# Swapping side chains on a minibinder for a Hungatella hathewayi transferase domain

The surface this binder covers is a helix and the exposed edge of a neighboring sheet, with nonpolar side chains between them and polar ones around the rim. It belongs to a 4'-phosphopantetheinyl transferase domain-containing protein from Hungatella hathewayi.

The target: MIYLTAYAGEGQQLGQQNRRQREHILGRTLLNMGLQREYALFLSQLTVKTGRYGKPYLEERPEIQFNISHCDGLAACALHNRTVGLDVEVIRPFSERLVKKVLTEEELASLGGREMTPELFFRYWTLKESYLKARGTGLAASMREISFSWKADGNVESSSEEYVFYQKCLWGKYLIAVCTARDSDGDEEEKERTSDDIPGDF

The starting binder, 77 residues long: MSKYFPYILENGELKNNEEDFKLFLAQLVFDFAVDFKGKELSEEEIQERMKELGIEVTKEQAKEGIELYKEQKKKLQ

Predicted structure:
Amino acid sequence: MIYLTAYAGEGQQLGQQNRRQREHILGRTLLNMGLQREYALFLSQLTVKTGRYGKPYLEERPEIQFNISHCDGLAACALHNRTVGLDVEVIRPFSERLVKKVLTEEELASLGGREMTPELFFRYWTLKESYLKARGTGLAASMREISFSWKADGNVESSSEEYVFYQKCLWGKYLIAVCTARDSDGDEEEKERTSDDIPGDF
Amino acid sequence: MSKYFPYILENGELKNNEEDFKLFLAQLVFDFAVDFKGKELSEEEIQERMKELGIEVTKEQAKEGIELYKEQKKKLQ
């Protein structure tokens, strides 16, 4: 399940400390809301610890997977019963220098000589960030380990056999990407879960 | 006020309701219920601190959040 709150970006000019405190509080609030709604738990009953590479986890309930992300004007939290990574971004101008660091050769070739747009860049960026966050290995892992493409219906595909991905644009300005581990034991029981219980069907 | 209203993204649809908003608000007020020295804050002090972070709540919302905070605190004992 994805829990989110949107706020008017930086309409009021906050100092860096207050922006970080706001983001932290909103992230905790969304996590606690999800814990109460899905598990009948309060975050105050649990201990948040940090993994080796900075990924937070619940010490008492490590089977409850979560990930938090925020950008200017949006905070989000994903809860899942399998490994999850979440990234959100505002669509904005980007550095052309990052294109070759983010995209694989396959993805670069798929442009067919077309110019990279801000939306397309952040479509790649958020998916790759969600993948890295799901893996929990920090920025040492390369965004070029995985390639993405989109079907005609807008659904995302990846080169990964281990993870499934979901992406949505909200209000024409925010991109959300979620990476979740597949429900397979290596014998290719590849099926997407229904939307009833499992965030993998976002 | 409504700009901090929580949403659930499910099956490509954004959803919200008052019960989810009350839960969100209670946790939000809980994070402002005390200062860094452990002093419990009044409704007005909570509003002022939240406003400094750009988070606007009414006095009535702050009161409701404090009541939910106290209820949650009781359940942990």

The binder's first strand pairs with the target's Ile2 and Leu4, while its first helix lies against the target's helix around Thr29 and Met33. Every structure and binding outcome here is computed, not measured. Each mutant is built from the best design so far, the incumbent, and compared with it.

## Asparagine 11 to methionine

The binder's Asn11 sits in a loop, grazing the target's Ser195, Asp201 and Phe202. Does methionine make a stronger binder or a weaker one?

A weaker one, by prediction. Met11 only brushes Phe202, so it may be leaving a greasy side chain exposed where a polar one was comfortable.

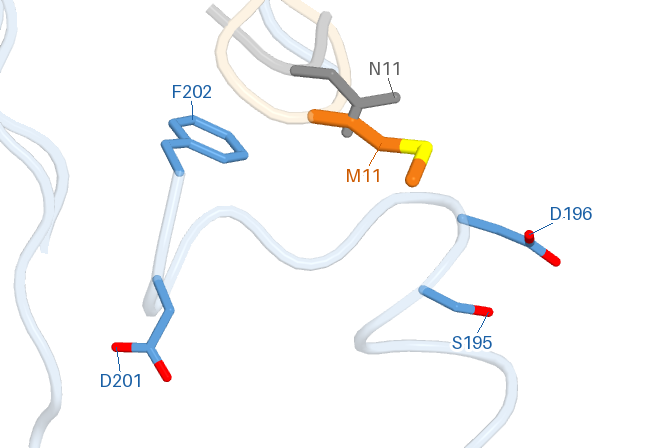
Asparagine 11 to methionine near Ser195, Asp201 and Phe202, with the old side chain gray, the new one orange and target residues blue. In every panel, a dashed line is a polar contact in that particular model; the text goes by what most predictions agree on, which may be fewer bonds.

## Isoleucine 8 to methionine, leucine 53 to phenylalanine

The binder's Ile8, on the first strand, touches the target's Met1, Tyr3 and Arg37. Leu53, on the second helix, meets the target's Asn18, Gln21 and Arg22. Does this pair improve binding or spoil it?

It is predicted to do neither. Met8 loses the target's Met1, while Phe53 keeps the same neighbors and leans on Arg22. Both side chains remain hydrophobic, which may explain the tolerance.

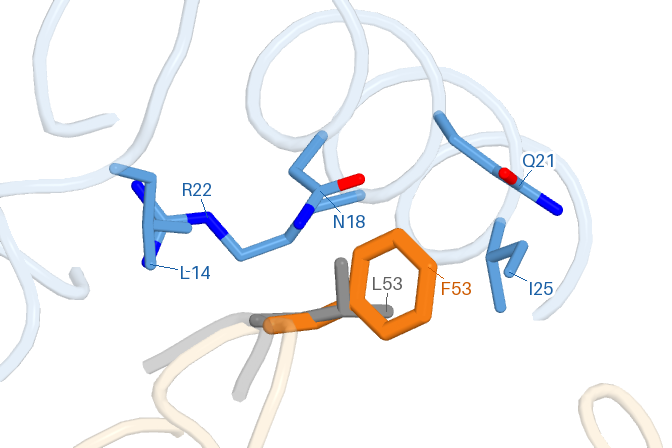
Leucine 53 to phenylalanine beside the target's Asn18, Gln21 and Arg22.

## Leucine 53 to valine, leucine 76 to tyrosine

Here the binder's Leu53 shrinks beside the target's Asn18, Gln21 and Arg22, while Leu76, on the third helix against the target's Gln45, turns aromatic. What happens to binding?

Little, in the model. Val53 retains only Gln21, and Tyr76 rests on the target's Phe42 instead. Position 53 appears undemanding about size.

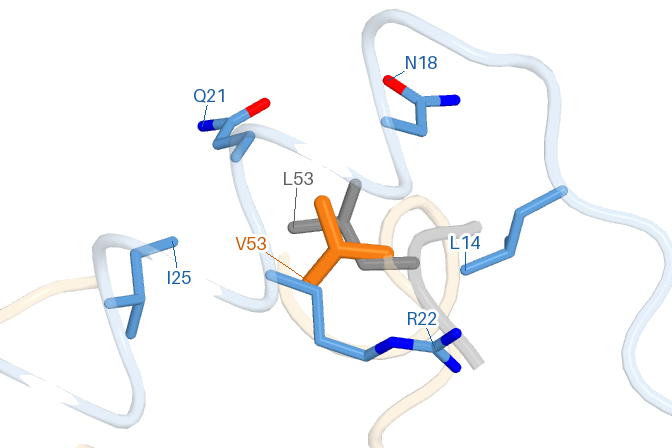
Leucine 53 to valine beside the target's Asn18, Gln21 and Arg22.

## Glutamine 27 to asparagine

On the binder's first helix, Gln27 touches and hydrogen-bonds to the target's Asn32. Is the binder better or worse with a shorter amide?

Better, by prediction, and this mutant becomes the incumbent. Asn27 keeps Asn32 and adds a hydrogen bond to the target's Gln36. Being one carbon shorter probably places its amide, both a donor and an acceptor, where it can serve both partners.

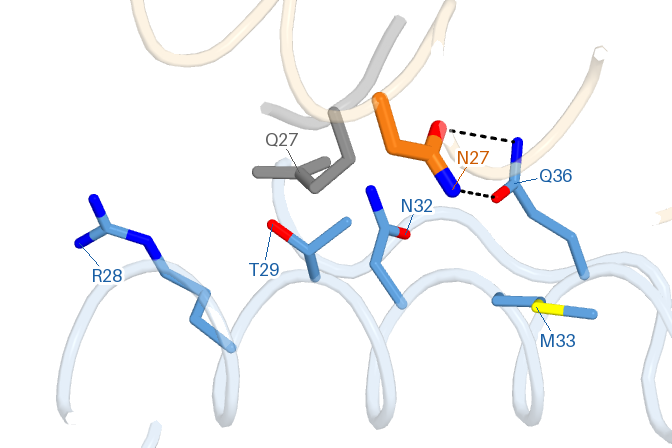
Glutamine 27 to asparagine near the target's Asn32 and Gln36.

## Leucine 14 to tyrosine, leucine 23 to arginine

The binder's Leu14, on the second strand, nestles against the target's Leu4 and Trp171. Leu23, on the first helix, touches the target's Met33 and Gln36. Is this mutant stronger or weaker than the incumbent?

Far weaker, the model says. Tyr14 trades its partners for the target's Leu170. Arg23 keeps its neighbors but brings positive charge close to the target's Arg37. Poor fit, repulsion or both could be responsible.

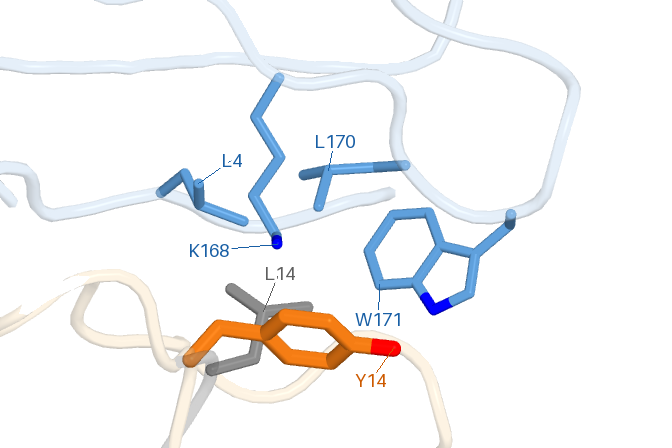
Leucine 14 to tyrosine among the target's Leu4, Leu170 and Trp171.

## Serine 2 to leucine

The binder's Ser2, in the opening loop, has no lasting contact with the target. Does leucine help or hurt?

Neither, it seems: predicted binding is about the same. Leu2 finds no steady partner either, and a hydrophobic side chain offers little without a surface to cover.

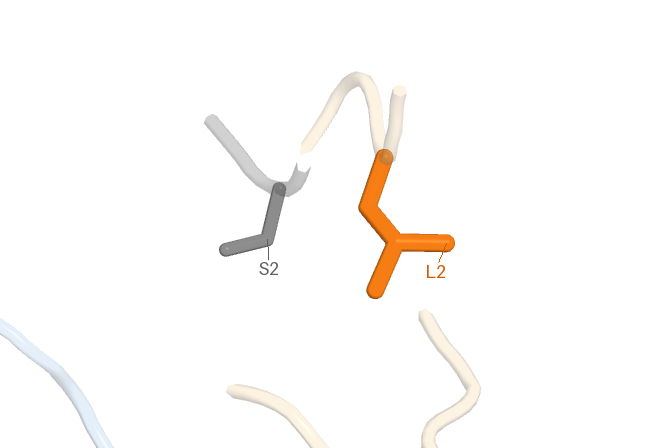
Serine 2 to leucine, with the old binder overlaid on the new pose and no target residue near enough to draw.

## Phenylalanine 24 to threonine

The binder's Phe24 reaches from the first helix to the target's Thr5, Thr29, Leu30 and Met33. What does threonine do to binding?

It sharply impairs predicted binding. Thr24 reaches only Met33, and the binder's Pro6 loses its own contact with that residue. The ring probably fills a hollow between the target's strand and helix that threonine leaves empty.

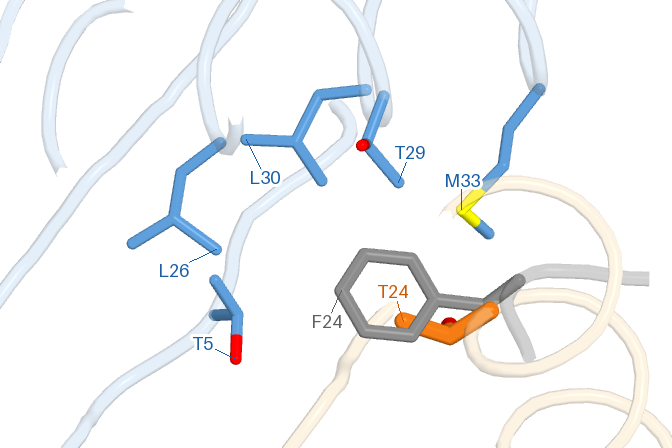
Phenylalanine 24 to threonine among the target's Thr5, Thr29, Leu30 and Met33.

## Serine 2 to lysine

The binder's unengaged Ser2 now takes a positive charge. Does that make a better or a worse binder?

Neither; the prediction stays comparable. Like leucine, Lys2 forms no steady contact, suggesting that this position lies outside the interface.

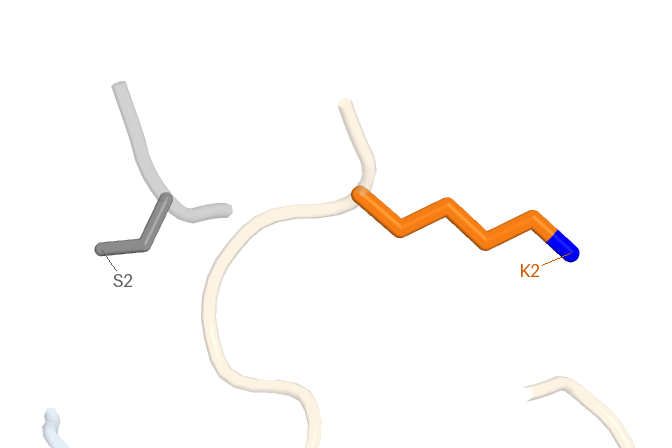
Serine 2 to lysine, with the old binder overlaid on the new pose and no target residue within drawing range.

## Leucine 14 to alanine, leucine 23 to glutamate

The binder's Leu14 is trimmed beside the target's Leu4 and Trp171, and Leu23, against the target's Met33 and Gln36, becomes acidic. Stronger or weaker?

Weaker, as computed. Ala14 merely skims the target's Leu170, and Glu23 exchanges its old contacts for a salt bridge with the target's Arg37. That attraction apparently cannot repay the nonpolar contact lost across the pair.

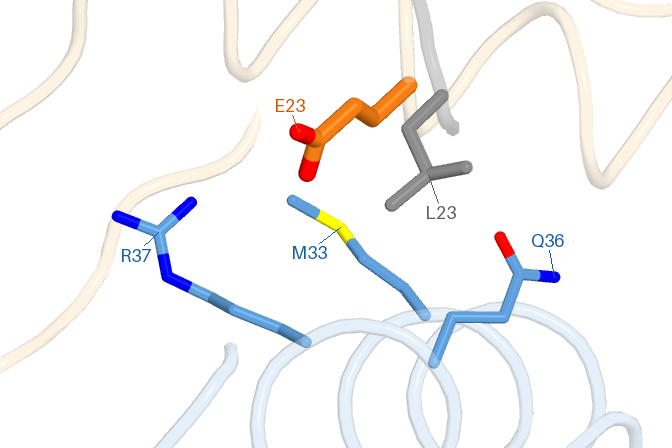
Leucine 23 to glutamate near the target's Met33, Gln36 and Arg37.

## Serine 2 to methionine, leucine 14 to alanine

This mutant changes the binder's free Ser2 along with Leu14, the neighbor of the target's Leu4 and Trp171. Do the swaps improve binding or spoil it?

They tend to spoil it in the model. Met2 stays unengaged, Ala14 touches only the target's Leu170, and the binder's Leu9 loses the target's Lys168. Given position 2's indifference so far, alanine is the likelier cause, though this pair cannot prove it.

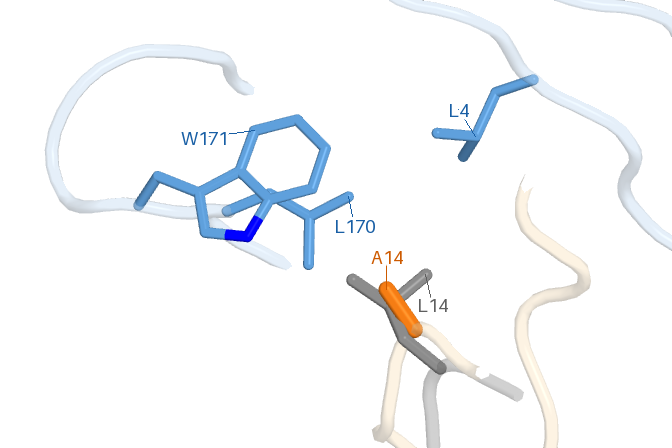
Leucine 14 to alanine near the target's Leu4, Leu170 and Trp171.

## Leucine 23 to aspartate

Now the binder's Leu23, lying against the target's Met33 and Gln36, changes alone. How does binding respond?

It is predicted to weaken. Asp23 holds no steady contact, and the binder's Gln72 loses the target's Phe42. A short, charged side chain is probably a poor cover for Met33, which leucine's nonpolar surface suits.

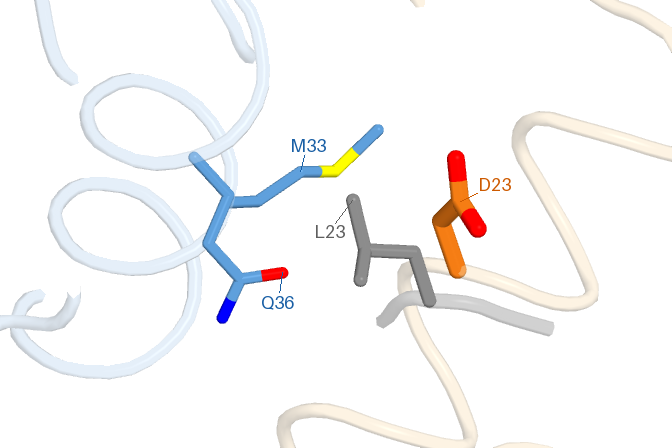
Leucine 23 to aspartate beside the target's Met33 and Gln36.

## Tyrosine 7 to aspartate, glutamine 72 to leucine

The binder's Tyr7 pairs its backbone with the target's Leu4 and touches both Leu4 and Trp171. Gln72, on the third helix, rests against the target's Phe42. Do these swaps give a better or a worse binder?

A better one, by prediction, and both carry forward. Asp7 gives up the side-chain contacts but preserves the backbone pairing. Leu72 stays on Phe42, now joined by the binder's Phe30. Leucine plausibly suits that ring better than an amide does, but neither swap can be credited alone.

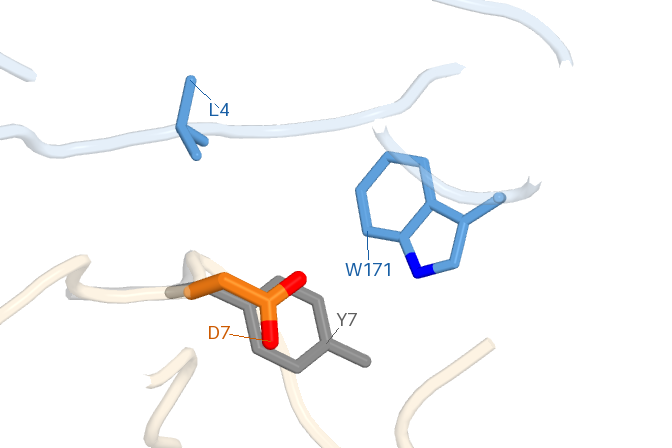
Tyrosine 7 to aspartate near the target's Leu4 and Trp171.

## Leucine 14 to alanine

In the new incumbent, the binder's Leu14 lies against the target's Leu170 and Trp171. With alanine as the only change, is the binder stronger or weaker?

Far weaker, according to the model. Ala14 has no steady contact, the binder shifts on the target, and its Pro6 loses the target's Thr5 and Leu30. Leucine seems to anchor this end of the interface.

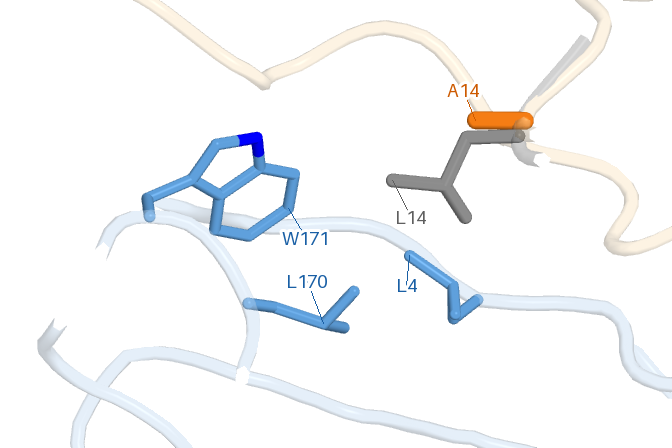
Leucine 14 to alanine beside the target's Leu4, Leu170 and Trp171.

## Proline 6 to leucine, aspartate 31 to glutamate

The binder's Pro6, on the first strand, touches the target's Thr5, Leu30 and Met33. Asp31, on the first helix, meets the target's Ile25 and forms a salt bridge with its Arg28. Does this pair help or harm binding?

It is predicted to help, and both swaps join the incumbent. Leu6 touches only Met33, but the binder's Phe5 gains backbone hydrogen bonds to the target's Thr5 and Ala6. Glu31 keeps its contacts and also lies along Arg28. Removing proline may free the strand to pair further, and glutamate's reach may help, but their contributions are not separated.

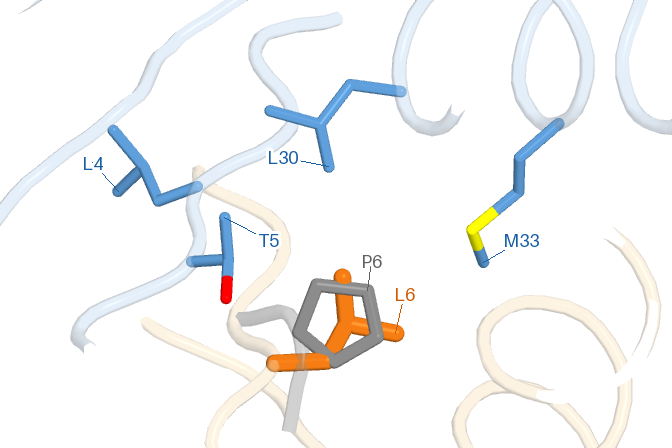
Proline 6 to leucine near the target's Thr5, Leu30 and Met33.

## Phenylalanine 24 to tyrosine

The binder's Phe24 still sits among the target's Thr5, Thr29, Leu30 and Met33. What does adding a hydroxyl do?

It has no clear effect on predicted binding. Tyr24 keeps those contacts and hydrogen-bonds to Thr5, perhaps just offsetting the cost of taking the hydroxyl out of water. Considering threonine's result too, the ring seems to be what matters.

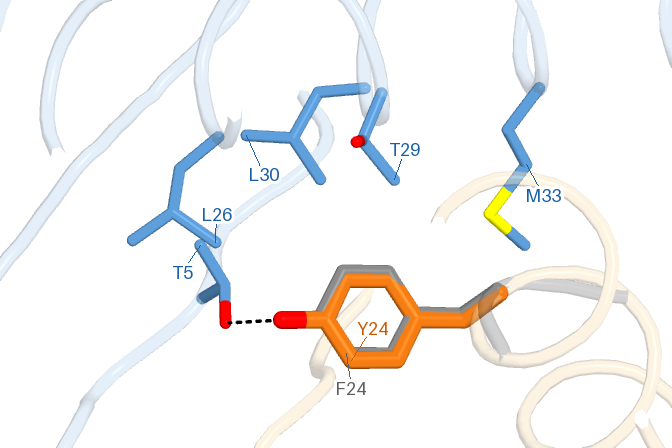
Phenylalanine 24 to tyrosine among the target's Thr5, Thr29, Leu30 and Met33.

## Leucine 9 to tyrosine, aspartate 35 to valine

The binder's Leu9 pairs its backbone with the target's Ile2 and touches Ile2, Tyr166, Lys168 and Phe202. Asp35, on the first helix, grazes the target's Gln21 and Ile25. Is this mutant better or worse?

Neither; its computed binding is comparable. Tyr9 keeps the backbone pairing, but its side chain now meets the target's Lys168 and Ile198, and the binder's Gly12 loses a hydrogen bond to Lys168. Val35 settles against Ile25. Gains and losses may cancel.

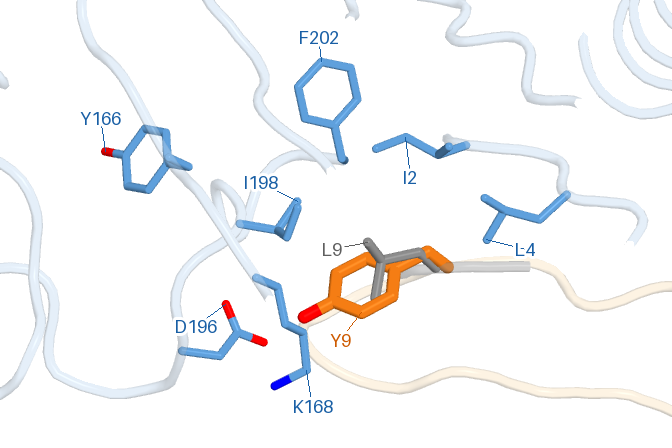
Leucine 9 to tyrosine near the target's Ile2, Tyr166, Lys168, Ile198 and Phe202.

## Glutamate 31 to lysine

The binder's Glu31 lies against the target's Ile25 and Arg28, forming a salt bridge with the latter. Does reversing its charge strengthen or weaken binding?

Neither; it is expected to bind equivalently. Lys31 loses the salt bridge yet still touches both residues. Contact along a long side chain may matter more here than the charge at its tip.

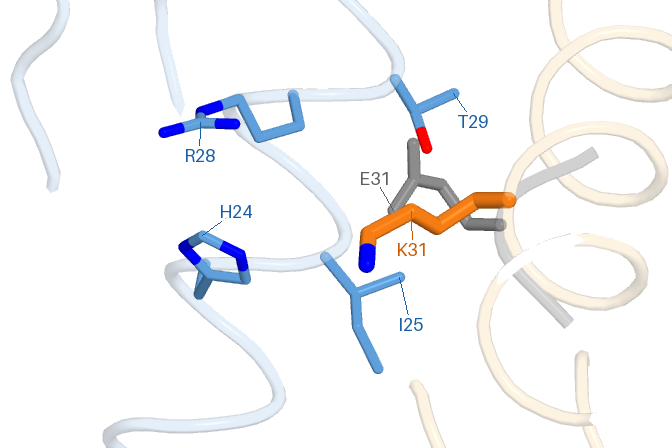
Glutamate 31 to lysine beside the target's Ile25 and Arg28.

## What this target wants from a binder

The best design carries proline 6 to leucine, tyrosine 7 to aspartate, glutamine 27 to asparagine, aspartate 31 to glutamate and glutamine 72 to leucine. It is predicted to bind far better than the start, with a confidently modelled interface.

Its sequence: MSKYFLDILENGELKNNEEDFKLFLANLVFEFAVDFKGKELSEEEIQERMKELGIEVTKEQAKEGIELYKELKKKLQ

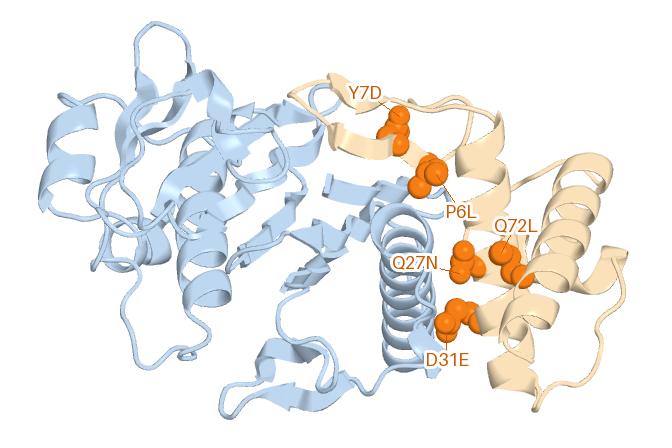
The whole final complex, with the target pale blue, the binder pale orange and side chains that differ from the start as orange spheres.

The predictions favor a binder strand paired with the target's sheet edge through positions 5, 7 and 9, backed by hydrophobic anchors. They favor leucine at 14 against the target's Leu170 and Trp171, an aromatic ring at 24 between the target's strand and helix, and leucine at 23 over the target's Met33.

Around that core, they favor asparagine at binder position 27, linking the target's Asn32 and Gln36. Leu6 with Glu31, and Asp7 with Leu72, are supported only as pairs. Position 31 accepts a long side chain of either charge, while positions 2 and 53 appear forgiving.

The predictions argue against shrinking the binder's anchors at 14 and 24, putting methionine at 11, or placing a charge at 23, although only aspartate was tried there alone. In these models, an extra hydrogen bond or salt bridge is no guarantee of improvement, so the nonpolar contacts are the ones to preserve first.